# Substitutions in a minibinder against a Marchantia polymorpha dirigent protein

The surface covered by the binder was a patch of strands and loops on a dirigent protein from Marchantia polymorpha, where aromatic and aliphatic side chains lay among polar and charged ones. The 70-residue minibinder met it mainly through helix 1, with further contacts from its N-terminal loop and helix 3.

Target sequence: MFRMAGMSVQLRACTCLLMVAISISESGAAVDAKKVKKLEFYLHEQFISEPGYPATDVLAASATGNTSTYAFGNLGISEQVIRDGVSNVSTIIGRAPGTFQPNKQERTFALYKLLTLQTKEWNGTLVVFSDWISDAPSNEWTVVGGTGTFRMMRGYAINTKADGSAQTAFITFKWEVFLTPY

Starting design: DDDDDYYLLYKFFGFAQRITNRKKKNSGLSPDELKAFMREEFDEFTKDFDDEDKERLERLYELLIKKLFS

Modelled complex:
Amino acid sequence: MFRMAGMSVQLRACTCLLMVAISISESGAAVDAKKVKKLEFYLHEQFISEPGYPATDVLAASATGNTSTYAFGNLGISEQVIRDGVSNVSTIIGRAPGTFQPNKQERTFALYKLLTLQTKEWNGTLVVFSDWISDAPSNEWTVVGGTGTFRMMRGYAINTKADGSAQTAFITFKWEVFLTPY
Amino acid sequence: DDDDDYYLLYKFFGFAQRITNRKKKNSGLSPDELKAFMREEFDEFTKDFDDEDKERLERLYELLIKKLFS
Repeated sequence: MFRMAGMSVQLRACTCLLMVAISISESGAAVDAKKVKKLEFYLHEQFISEPGYPATDVLAASATGNTSTYAFGNLGISEQVIRDGVSNVSTIIGRAPGTFQPNKQERTFALYKLLTLQTKEWNGTLVVFSDWISDAPSNEWTVVGGTGTFRMMRGYAINTKADGSAQTAFITFKWEVFLTPY
Repeated sequence: DDDDDYYLLYKFFGFAQRITNRKKKNSGLSPDELKAFMREEFDEFTKDFDDEDKERLERLYELLIKKLFS
């Protein structure tokens, strides 16, 4: 029994409403602070095969025959390596198979990835989607759900370019994933 | 310039795959004929890029050619 001994009925009611409001605020803050689990890892995208680093992307289909990667009506597939670091010799901790489809808006894609993770702490998958803009400094991804370690999780992810350039024929993306239980 | 890197790489990836697939379909071409074909396709692909982007794409093209003929 929650009690507020020594208080008048009216003061007890106000205190109880305040504690409920505080509990509601704490539940919202606890969702944000207590159970926001942050993951950090790196997806490595290779555009031209190099020894030991095969190309990660394939333009798999085109409705119009236009082979431009950005042409609406095209469908690509990919599978990037996930590493625990920005370096391409960092430990492999997973894979990110997925699809990319050009949107009608310039330089944008509907992107799907199945982030498959295997570490001492993580054994599971996360499904992410984005309305992805290729020249944006960062892009947000919806976490749709997960399996294994990530079962019943929801959240979002942010990716940013961490390494690579037009000259290197690869781009490495830093991923920050923010998760909370349902 | 960094934000454009992904755009250029994704554009180039599509070109590279198209050229690689065309090479497979045209297996009767000599190496010199194939290189001439690839150069013509690359010039067409890059015609509307500005000079800075053309230079960056040229470096990617050189990597592709090295891979395909080495």

All structures and binding outcomes here were computed, and none was measured in an experiment. Each variant was compared with the template, meaning the best design up to that point, which at first was the starting design.

## 1. Y6D

Binder Tyr6, in helix 1, hydrogen-bonded to target Glu45 and packed against Glu45, Phe47, Trp132, Ser134, Ile171 and Phe173. Judged against the template, Y6D conferred greatly diminished predicted binding. The variant could not be placed on the target with confidence. Aspartate probably left this largely hydrophobic pocket unfilled while bringing a negative charge toward Glu45.

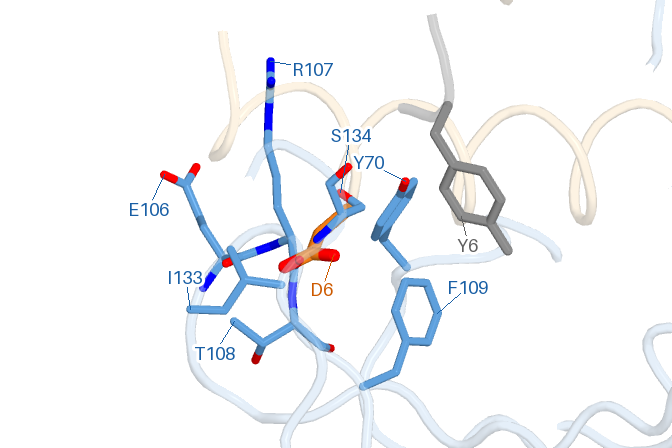
Y6D laid onto the template's pose near target Tyr70, Arg107, Phe109 and Ser134, with the old side chain in gray, the new one in orange and target residues in blue. Here and below, any dashes link polar atoms that lie close in one sampled model; a bond that most other predictions lack is treated as absent in the text.

## 2. R56V

Binder Arg56, in helix 3, only grazed target Ala166 and Gln167. Versus the template, the R56V variant was predicted to be much the weaker binder, and it had no reliable pose. Such light contacts did not explain the loss. Valine favors helices less than arginine does, so the cost may have arisen within the binder.

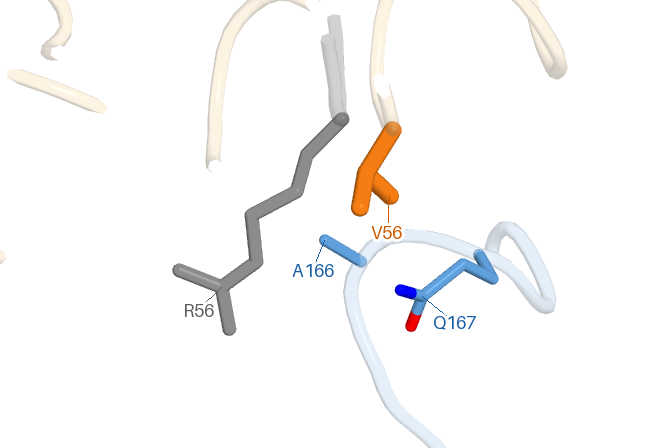
R56V laid onto the template's pose beside target Ala166 and Gln167.

## 3. F12L

Binder Phe12, in helix 1, rested against target Ile48. When F12L was introduced, the modelled complex was far weaker, with an uncertain binding arrangement. Leucine is also hydrophobic, but it may have lacked the reach and broad face needed to cover Ile48.

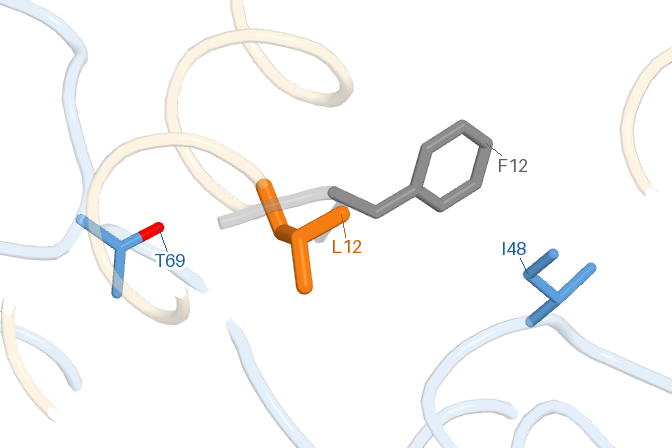
F12L laid onto the template's pose near target Ile48 and Thr69.

## 4. L9V

L9V changed a helix 1 leucine that packed among target Phe47, Ala166, Ala169 and Ile171. The result was predicted to be a much looser binder than the template, and no dependable pose emerged. Valine is shorter and branches next to the backbone, so it probably fitted both the hydrophobic recess and the helix less well.

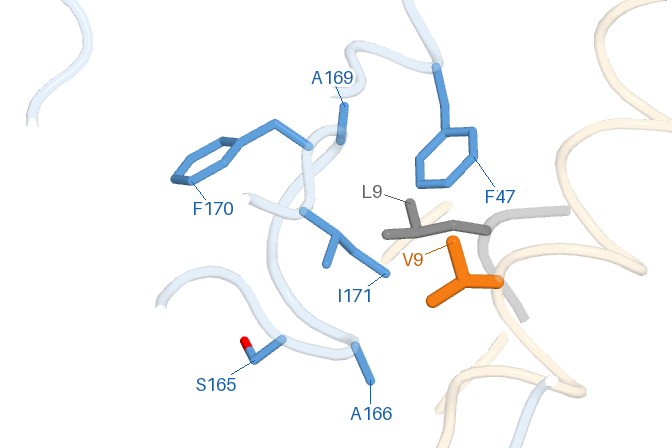
L9V with target Phe47, Ala166, Ala169 and Ile171.

## 5. D5L

Binder Asp5, at the start of helix 1, formed a salt bridge with target Lys161, hydrogen-bonded to the backbone of Ala166 and packed on Ser165 and Ala166. With D5L introduced, the computed affinity fell sharply. The binder's position became uncertain. Leucine can neither pair with a charge nor hydrogen-bond through its side chain, which likely made it a poor match for this polar site.

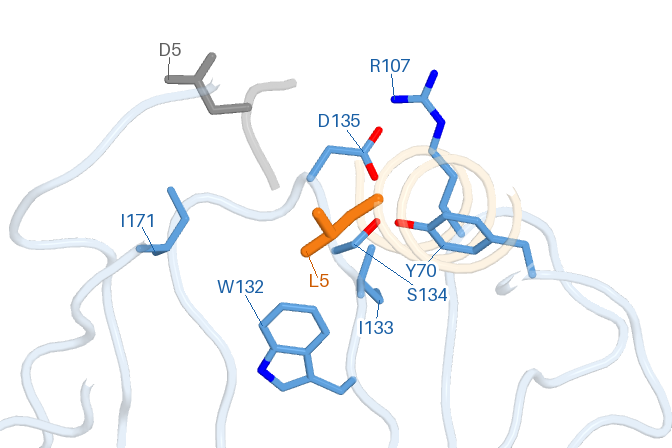
D5L laid onto the template's pose near target Arg107, Trp132, Ser134 and Asp135.

## 6. Q17F

Binder Gln17, farther along helix 1, lay against target Val58 and Leu59 and hydrogen-bonded to the Leu59 backbone. Q17F conferred much poorer predicted binding than the template showed, and left no trustworthy pose. Although the neighboring side chains were hydrophobic, the exposed strand backbone probably favored a polar partner over a bulky ring.

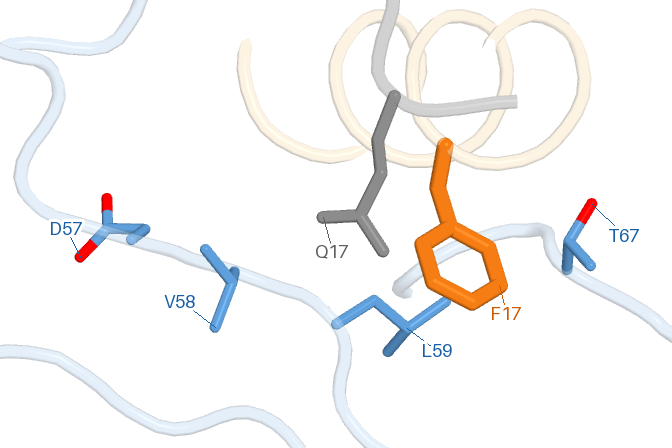
Q17F with target Asp57, Val58, Leu59 and Thr67.

## 7. L9I

L9I returned to binder Leu9, seated among target Phe47, Ala166, Ala169 and Ile171. Versus the template, this variant was predicted to be the weaker binder, though the drop was less severe than with valine. Its pose was also unresolved. Isoleucine preserves leucine's volume but shares valine's branching, which suggested that shape mattered here as well as size.

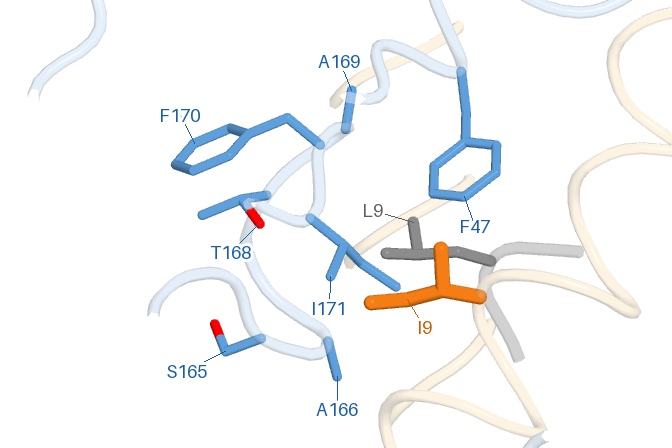
L9I with target Phe47, Ser165, Ala166 and Ile171.

## 8. D1S

Binder Asp1, at the tip of the N-terminal loop, had no persistent contact with the target. When D1S was introduced, the predicted complex was tighter, and this variant became the template.

Ser1 did not engage the target either, but the backbones of binder Asp5, Tyr6 and Tyr7 gained hydrogen bonds to target Asp135. Binder Gln17 stopped packing on target Val58, and binder Arg18 on target Thr67. Removing a charge from the very acidic N-terminus may have let the start of helix 1 settle against Asp135. The first turn of a helix has free backbone NH groups that suit a carboxylate.

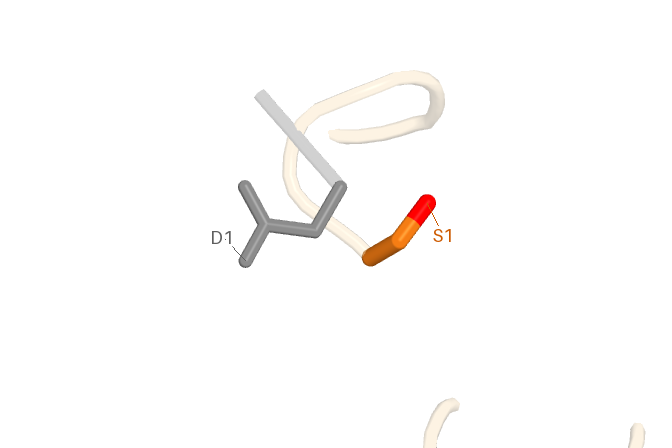
D1S, with no target residue close enough to be drawn.

## 9. Y6D

Y6D was tried on the template carrying Ser1. Here binder Tyr6 hydrogen-bonded to target Glu45, packed on Glu45, Phe47, Trp132, Ser134 and Phe173, and bonded to Asp135 through its backbone. The resulting binder was modelled as far looser than the template and had no well-defined pose. The backbone bonds to Asp135 apparently could not make up for losing the ring.

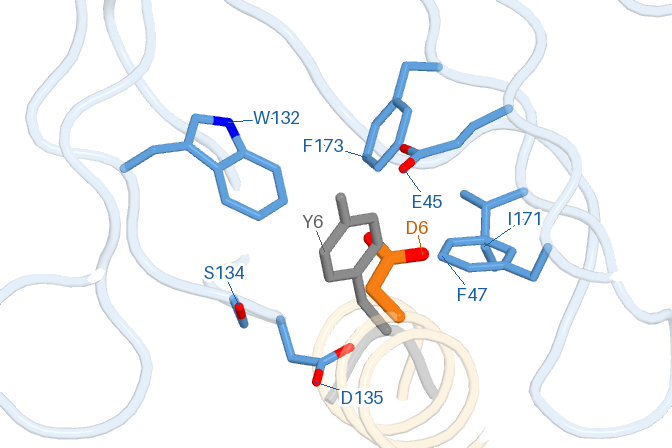
Y6D laid onto the template's pose among target Glu45, Phe47, Trp132, Asp135 and Phe173.

## 10. Y10A

Binder Tyr10, in helix 1, packed against target Phe47, Thr69, Tyr70, Phe100 and Phe109, with a backbone hydrogen bond to Thr69. With Y10A introduced, the predicted affinity rose, and the substitution joined D1S in the template.

Ala10 kept the bond to Thr69 and the packing on Tyr70 but gave up the other contacts. In helix 3, binder Leu60 gained packing on target Ile48. The tyrosine may have been crowded, or its hydroxyl poorly accommodated among the phenylalanines, so that a small, helix-favoring residue let the binder seat better. Touching many residues had not made the ring an asset.

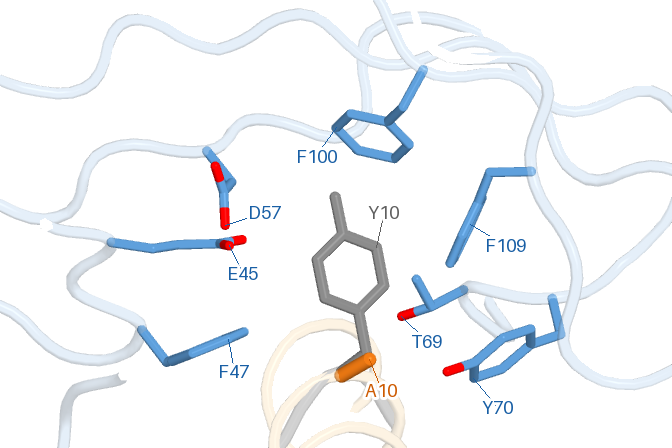
Y10A with target Phe47, Thr69, Tyr70, Phe100 and Phe109.

## 11. Y6D

Y6D was next made in the template with Ser1 and Ala10, where binder Tyr6 still bonded to target Glu45 and Asp135 and packed beside Phe47, Trp132 and Phe173. Judged against that template, it conferred severely reduced predicted binding, again without a credible pose. The same result in each background suggested that the mismatch lay in the pocket itself.

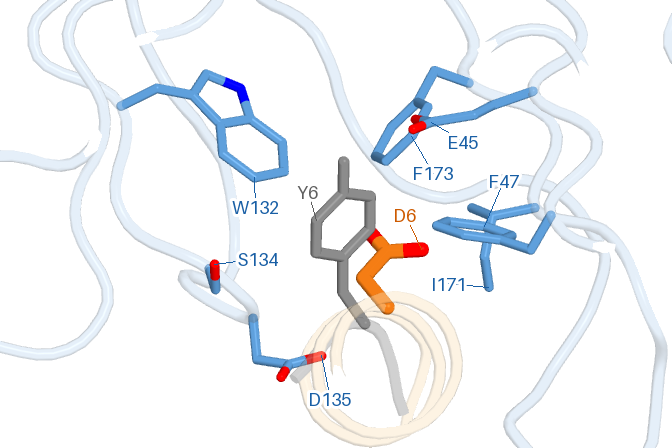
Y6D laid onto the template's pose beside target Glu45, Phe47, Trp132 and Phe173.

## 12. Y7F

Binder Tyr7, in helix 1, packed on target Tyr70 and Arg107, and its backbone hydrogen-bonded to Asp135. Versus the template, the Y7F variant was expected to be the weaker binder by a wide margin.

Phe7 still packed on Tyr70 and Arg107, but the backbone bonds from binder residues 5, 6 and 7 to Asp135 disappeared. So did a contact between binder Phe13 and target Phe100. The missing hydroxyl had shown no hydrogen bond to the target, so its role was unclear. It may have helped position the start of the helix indirectly.

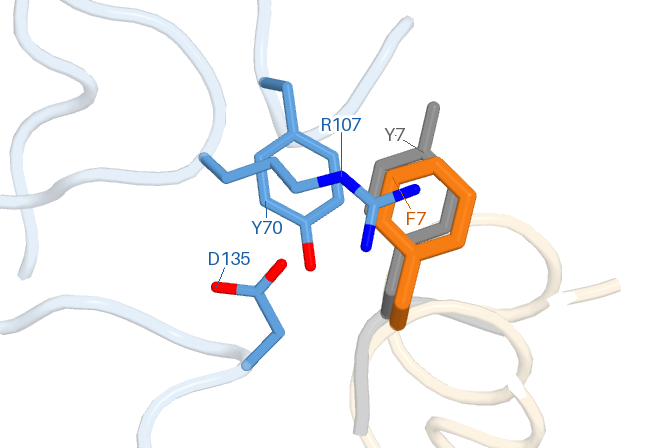
Y7F with target Tyr70, Arg107 and Asp135.

## 13. L9P

In the current template, binder Leu9 packed on target Phe47, Ser165, Ala166 and Ile171. When L9P was introduced, the computed complex was much weaker, and its geometry could not be established. Proline lacks both leucine's reach and a backbone NH, so it probably underfilled the recess and distorted helix 1. Like valine and isoleucine, it is less suited to a helix than leucine.

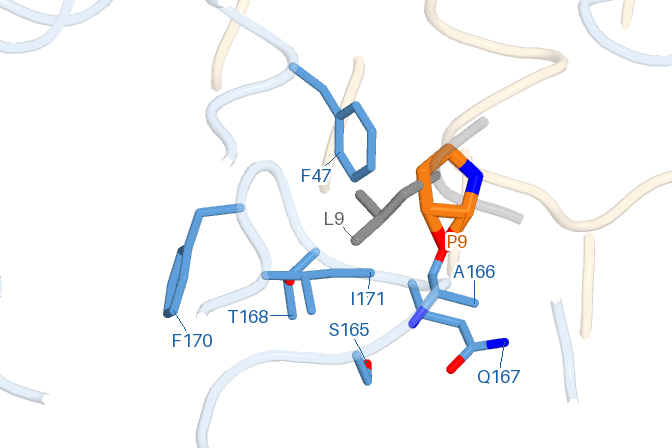
L9P with target Phe47, Ser165, Ala166 and Ile171.

## 14. Y6E

Y6E replaced the binder tyrosine that hydrogen-bonded to target Glu45 and packed among Phe47, Trp132, Ser134 and Phe173. This gave a far looser predicted binder than the template, with no convincing placement on the target. Glutamate reaches farther than aspartate, but it likely posed the same problem of a charge where a ring had fitted.

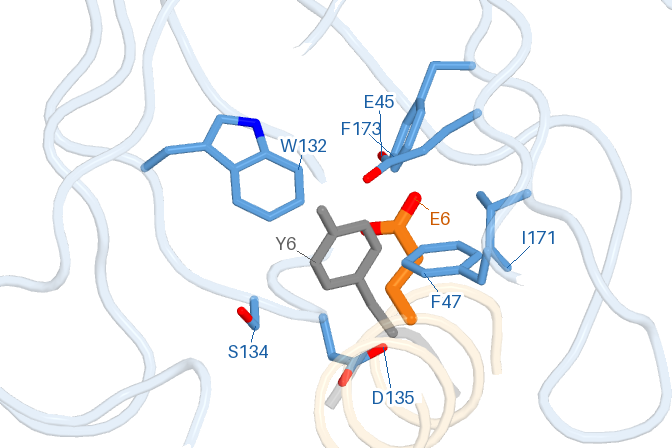
Y6E laid onto the template's pose among target Glu45, Phe47, Trp132 and Phe173.

## 15. Y6K

Y6K put a positive charge in place of binder Tyr6, beside target Glu45 and the rings of Phe47, Trp132 and Phe173. With it introduced, the modelled affinity fell steeply, and the pose was left in doubt. Lysine could in principle have paired with Glu45, so repulsion alone seemed unable to explain the results at this position. Lost aromatic packing and the cost of burying a charge fitted all of them.

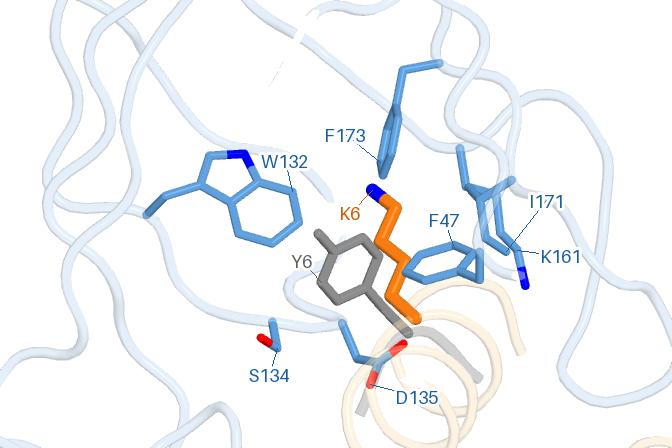
Y6K laid onto the template's pose near target Phe47, Trp132, Asp135, Lys161 and Phe173.

## 16. D4Y

Binder Asp4, in the loop before helix 1, formed a salt bridge with target Arg107 while lying close to the like charge of Asp135. Judged against the template, D4Y conferred greatly diminished predicted binding, and no firm pose was found. Losing the salt bridge and adding bulk probably outweighed any relief from repulsion.

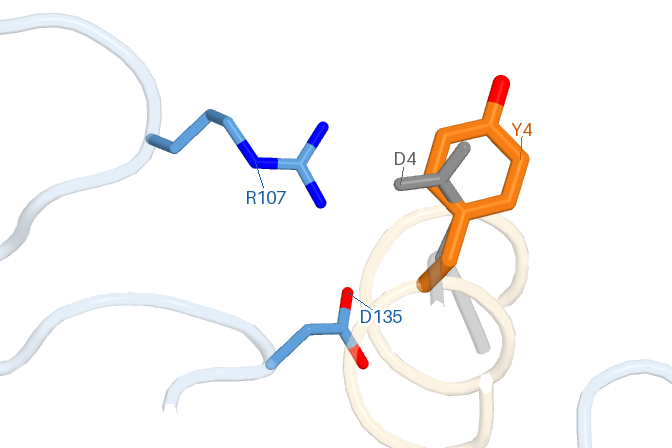
D4Y laid onto the template's pose beside target Arg107 and Asp135.

## The final design and what the target wants

The best design carried D1S and Y10A. It was predicted to bind far better than the starting design, and its interface was modelled with confidence.

Final design: SDDDDYYLLAKFFGFAQRITNRKKKNSGLSPDELKAFMREEFDEFTKDFDDEDKERLERLYELLIKKLFS

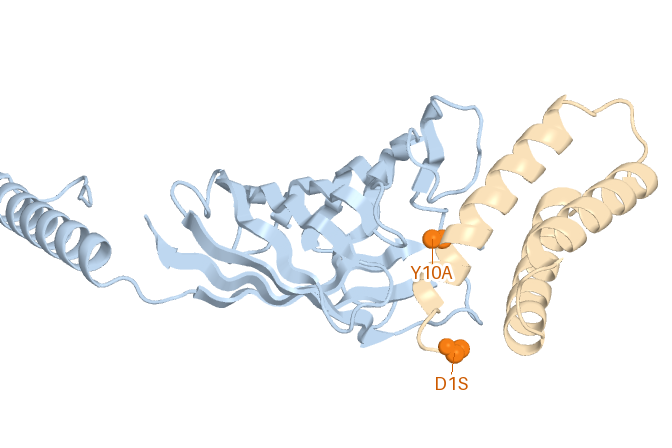
The final complex, with the target in pale blue, the binder in pale orange and the side chains changed from the start as orange spheres.

The predictions favored an interface carried by helix 1. Its hydrophobic core was binder Tyr6, in the pocket of target Phe47, Trp132 and Phe173 with a hydrogen bond to Glu45, together with Leu9 against target Phe47 and Ile171 and Phe12 over target Ile48. Position 7 did better with tyrosine than phenylalanine beside target Tyr70 and Arg107, whereas position 10 did better with alanine than tyrosine. Binder Phe13 and Leu60 added packing but were never varied.

Around that core, the models favored polar partners: binder Asp4 for target Arg107, Asp5 for target Lys161 and Gln17 for the backbone of target Leu59. They also favored serine over aspartate at position 1, with the first turn of helix 1 bonded to target Asp135, and arginine over valine at position 56.

The predictions argued against a charge at position 6, a β-branched residue or proline at position 9, leucine at position 12, and large hydrophobic or aromatic side chains at positions 4, 5 and 17.